Client: The target is a DUF2513 domain-containing protein from Pseudoruminococcus massiliensis.

Target sequence: MKLNYDCVRDVLLKLEEILTCEYSDGTISIESINIDNLYQALSDDYSVEDIFYSAYNLEQAGFLDANFLFGDGRIVDGVIFNITYSGHQFLQQIRPKTVWDKSKSVFKNIGTISVDIIKSVTSTILTDTINHYIHLPDSSNST

Starting nanobody, numbered sequentially: QVQLVESGGGLVQPGRSLRLSCAASGYIFKNGSRAWYRQAPGKQRELVASISGSGRTYYADSVKGRFTISRDNGKNTVYLQMNSLKPEDTAVYYCNVNMSNYWGQGTQVTVSS

Consultant: All structures and effects on binding here come from a prediction model, not from laboratory measurements.

Client: The first candidate has S54L, in CDR2. What happens?

Consultant: It ranks about the same, so the starting sequence remains the working design. Serine hydrogen-bonds to the target's D36 and rests against it. Leucine keeps the packing but cannot form the bond, and its larger surface may offset that loss.

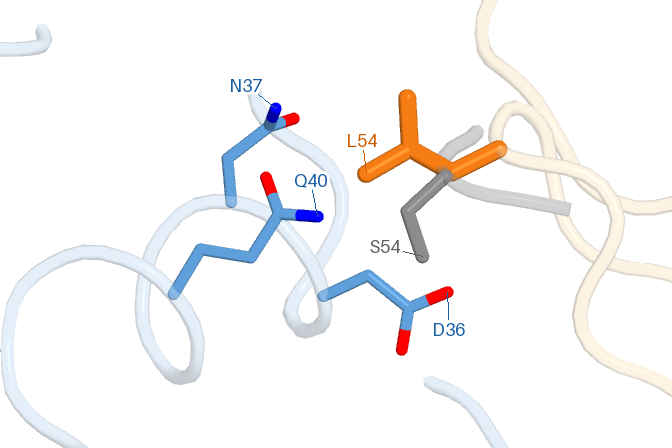
S54L near target D36, N37 and Q40, with the old side chain gray, the new one orange and target residues blue. Dashes in these pictures mark polar contacts in a single prediction; the description keeps to bonds found in a majority of the models.

Client: What about T57L in CDR2 with M99F in CDR3?

Consultant: That pair is predicted to boost binding and enters the working design. Position 57 makes no lasting contact with either side chain. Methionine at 99 spreads over target N67, F68, L69, D77, G78 and V79, while phenylalanine covers only L69, D77 and V79. A rigid ring may suit this partly hydrophobic strand surface, though either change could be responsible.

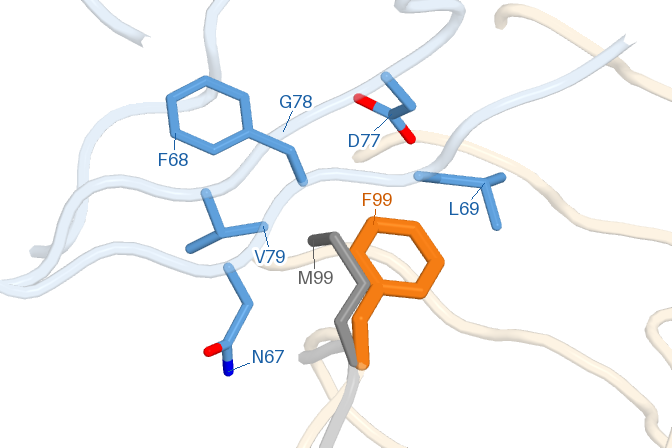
M99F with target N67 to L69 and D77 to V79.

Client: And F29S, in CDR1?

Consultant: It ranks higher and is carried forward. Phenylalanine lies against target I30, E31, S32 and F81. Serine instead hydrogen-bonds to E31 and S32, and the binder's N31 gains a bond to the backbone of target S32. A small hydroxyl group seems a better match for this polar stretch of loop than a bulky ring.

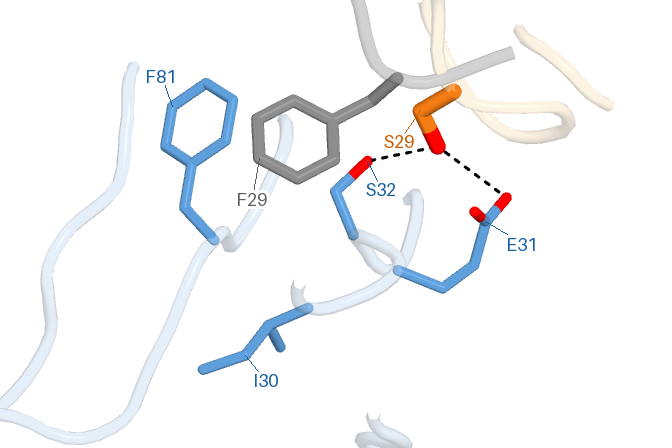
F29S with target I30, E31, S32 and F81.

Client: Suppose G32S in CDR1 is combined with S54L.

Consultant: This candidate is superior by the score and becomes the working design. The new serine grazes target S32, where glycine had no stable contact. L54 trades the hydrogen bond to target D36 for packing against D36 and Q40 on the helix. Meanwhile binder S29 loses its bond to target S32, K30 its backbone bond to E31, and F99 its contact with V79.

S54L alone was neutral in the starting sequence, so the gain could come from serine steadying CDR1, from leucine in its new setting, or from both.

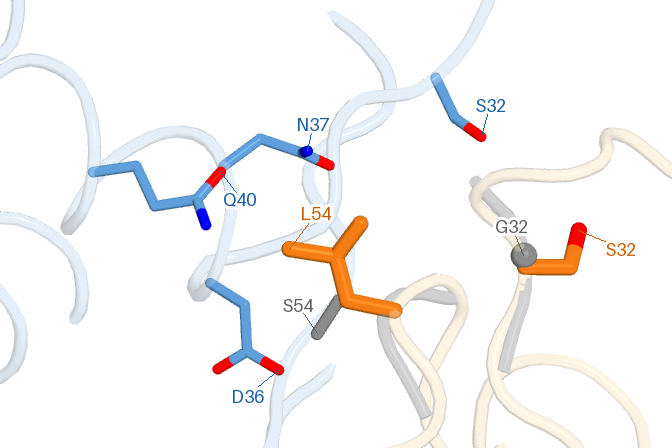
S54L and G32S with target S32, D36, N37 and Q40.

Client: How does S29R fare alongside S52G in CDR2?

Consultant: Predicted affinity is far lower. Arginine replaces the hydrogen bond to target E31 with a salt bridge, but glycine has no hydroxyl to keep the bond from position 52 to target D36. Binder N31, R56 and Y58 also lose bonds, to target S32, V76 and D72 respectively. The new charge pair apparently cannot make up for a weakened network, though the two changes are not separated.

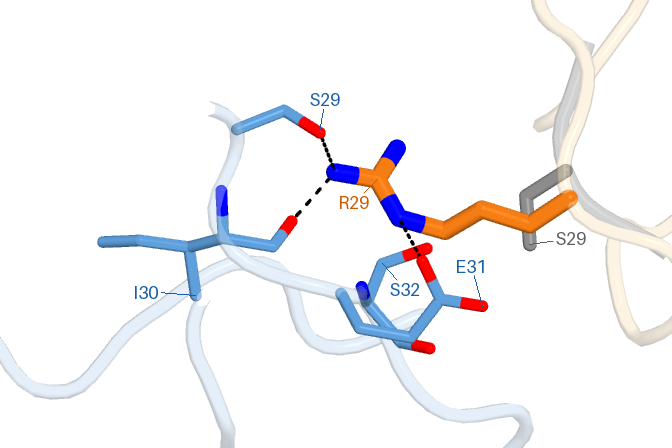
S29R with target residues S29 to S32.

Client: What do I51M in CDR2 and N98T in CDR3 do?

Consultant: The candidate ranks lower. Position 51 loses a faint contact with target D77. N98 bonds through its backbone to target N67 and packs against V79 and F81, whereas threonine only brushes L69 and D77. The nanobody shifts on the target, and CDR1 loses its bonds to E31 and S32. Threonine branches close to the backbone and may reshape CDR3, but the methionine could matter too.

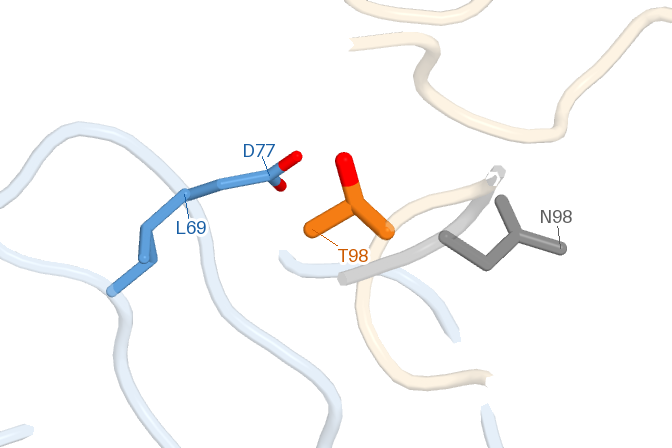
N98T near target L69 and D77, with the old binder overlaid on the new pose.

Client: Next is Y27F with S32R, both in CDR1.

Consultant: The ranking is essentially unchanged, and the working design stays. Phenylalanine lacks the hydroxyl that bonds Y27 to target E31, and arginine finds no steady partner. The nanobody repositions, losing bonds from S29, N31 and N98 while gaining contacts with target F52, D72 and V76. These may compensate, which suggests the CDR1 bonds are not indispensable.

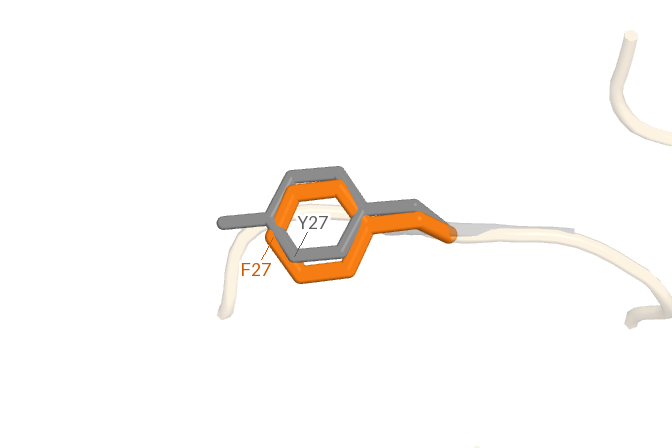
Y27F, with the old binder overlaid on the new pose and no target residue near enough to draw.

Client: And I51F by itself?

Consultant: It is much less likely to bind, by the model. Isoleucine only skims target D77, and phenylalanine makes no persistent contact, so the interface does little to explain the drop. This position usually points into a nanobody's core, where a large ring could disturb the support for CDR2.

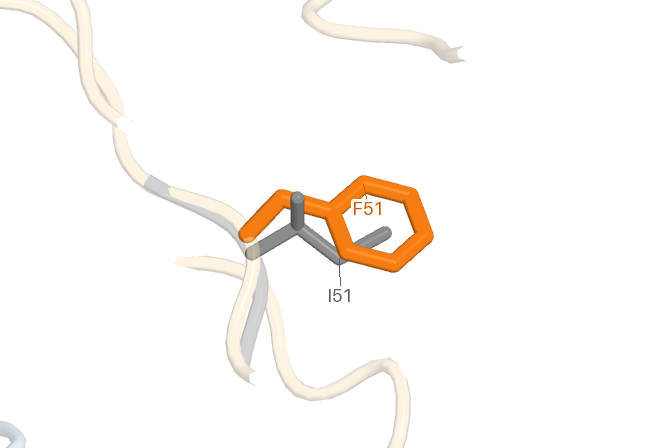
I51F, with no target residue close enough to show.

Client: What comes of Y58L in CDR2 plus N98L?

Consultant: Together they rank far lower. Y58 lies across target G71 and V76 and hydrogen-bonds to D72, but leucine retains only the V76 contact. L98 gives up target N67, V79 and F81 and sits against the charged D77, a poor partner for a hydrocarbon. F99 touches more of the strands, yet that seems not to repay the losses at two sites.

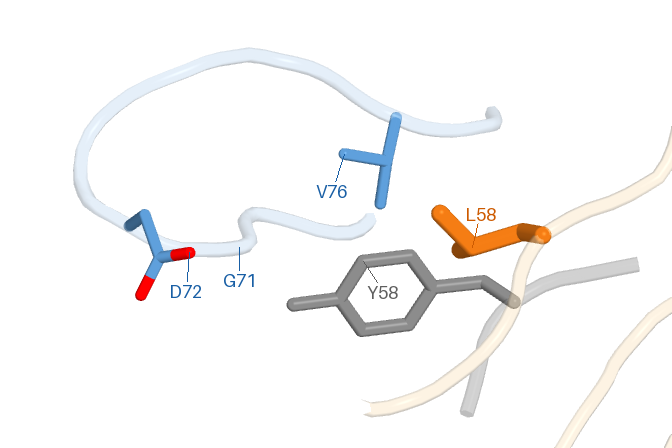
Y58L with target G71, D72 and V76.

Client: How about R56P in CDR2 and S100E in CDR3?

Consultant: They are predicted to diminish binding sharply. R56 forms salt bridges with target D36 and D77 and bonds to the backbone of V76. Proline does none of this, and binder S52 and Y58 lose their bonds to D36 and D72. Position 100 stays marginal, lightly touching target N67 and now F81. Losing arginine is the likelier cause, although adding negative charge toward an acidic target may contribute.

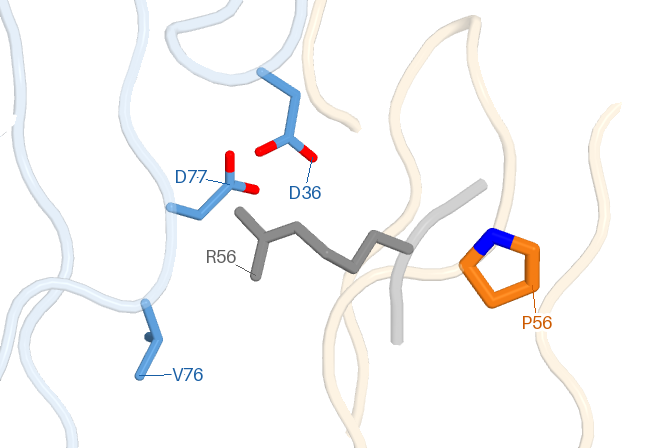
R56P with target D36, V76 and D77.

Client: What if S33W in CDR1 comes with F99I?

Consultant: The result is inferior by the score. Binder S33 hydrogen-bonds to target N34 and D77. Tryptophan gives up those bonds and covers target N67 to L69 and D77 to V79. Position 99, which packed against L69 and D77, no longer holds any contact. The tryptophan appears to take over its site, so the added bulk may just displace useful contacts.

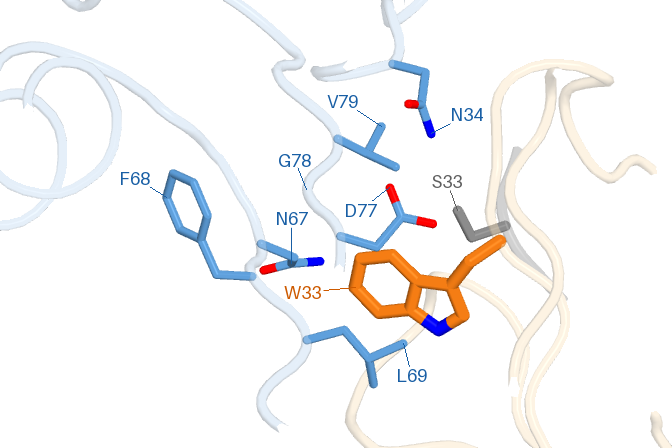
S33W with target N34, N67 to L69 and D77 to V79.

Client: And N31Q in CDR1 together with F99V?

Consultant: That ranks much lower. The longer glutamine misses N31's bond to the backbone of target S32 and only grazes N34 and N37. Valine leaves target L69 and D77 for N67, where it packs and makes a backbone bond, while binder N98 loses its own bond there. Y27 also lets go of target E31. Valine may be too small for the ring's site, but its share of the drop is uncertain.

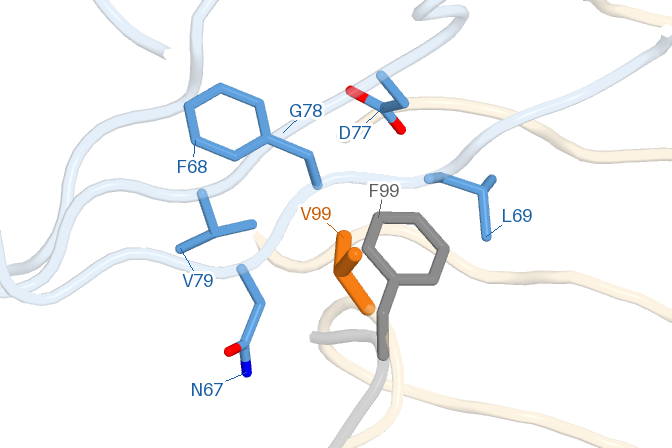
F99V with target N67 to L69 and D77 to V79.

Client: What happens with S52R and R56W?

Consultant: Predicted affinity falls steeply. The model cannot place this nanobody with confidence, so its new contacts cannot be interpreted. The changes remove both the serine that bonds to target D36 and the arginine that bridges D36 and D77. An arginine at 52 evidently does not stand in for them here, perhaps because two large side chains crowd the site.

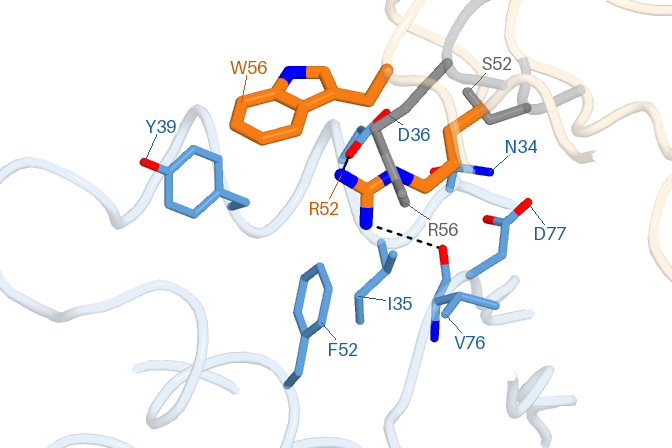
S52R and R56W with target N34, I35, D36, Y39, F52, V76 and D77.

Client: Then G53D and L54Y, neighbors in CDR2?

Consultant: This candidate is far inferior by the score. Glycine hardly meets target N34, while aspartate packs against it and brings a negative charge close to D36. Tyrosine keeps leucine's contacts with target D36 and Q40 and adds packing and a hydrogen bond at N37. Charge repulsion, or the loss of glycine's flexibility, plausibly outweighs those additions, though tyrosine is not tested alone.

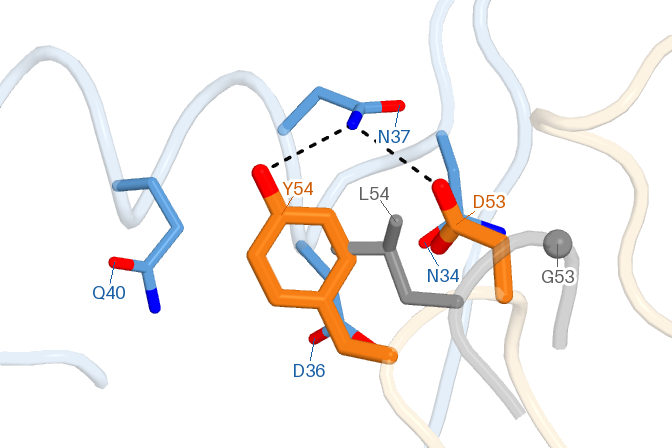
L54Y and G53D with target N34, D36, N37 and Q40.

Client: What does F99I do on its own?

Consultant: It is less likely to bind, by the model. Isoleucine keeps the ring's partners, target L69 and D77, adds N67, F68, G78 and V79, and makes a backbone bond to N67. Binder N31 loses its bond to target S32. Methionine had a similarly broad footprint, so the fit of the ring may count for more than the number of neighbors. This change could also account for the drop seen when it accompanied S33W.

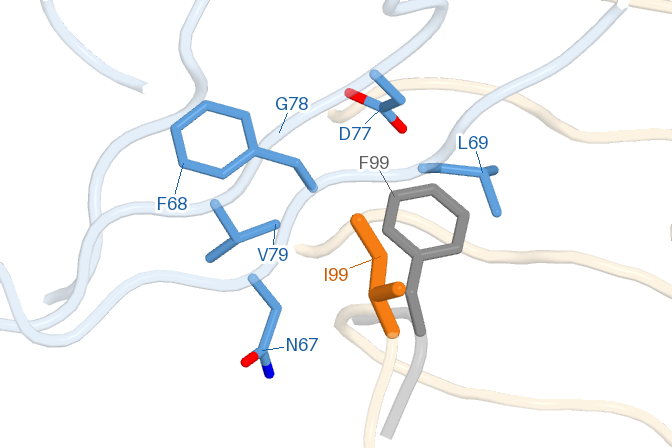
F99I with target N67 to L69 and D77 to V79.

Client: And S33L with L54T?

Consultant: The pair ranks far lower. Leucine at 33 exchanges hydrogen bonds to target N34 and D77 for packing against L69, D77 and V79. Threonine at 54 bonds to target D36 but gives up the packing on D36 and Q40. Binder S52 and N98 lose their bonds, and F99 moves off target D77. As with tryptophan, a hydrophobic residue at 33 may deprive D77 of a polar partner, though neither is tested alone.

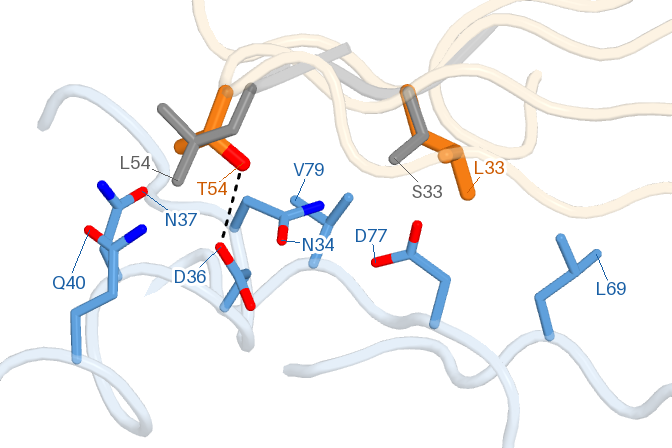
S33L and L54T with target N34, D36, N37, Q40, L69, D77 and V79.

Client: Which design is best overall?

Consultant: The working design carrying F29S, G32S, S54L, T57L and M99F. It ranks far higher than the start, and its predicted interface is moderately confident.

Final sequence: QVQLVESGGGLVQPGRSLRLSCAASGYISKNSSRAWYRQAPGKQRELVASISGLGRLYYADSVKGRFTISRDNGKNTVYLQMNSLKPEDTAVYYCNVNFSNYWGQGTQVTVSS

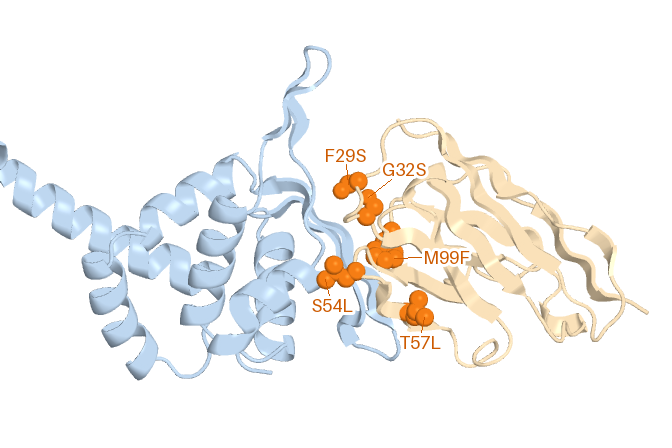
The final complex, with the target pale blue, the binder pale orange and side chains that differ from the start as orange spheres.

Client: So what does this target want from a binder?

Consultant: The predictions favor a polar network around target D36 and D77: arginine at binder position 56 to bridge them, and small hydroxyl side chains at 33 and 52. Next to it they favor tyrosine at 58 for target G71, D72 and V76, asparagine at 98 by N67, V79 and F81, and phenylalanine at 99 against L69. Serine at 29 suits the loop at target E31, and leucine at 54 fits against the helix. Many of these preferences rest on paired changes, with the most direct evidence at 29, 51 and 99.

They disfavor a ring at 51, small or branched replacements at 99, and probably hydrophobic bulk at 33 or negative charge near target D36. Extra contacts alone are a poor guide, especially when they come at the cost of the bonds to the target's aspartates.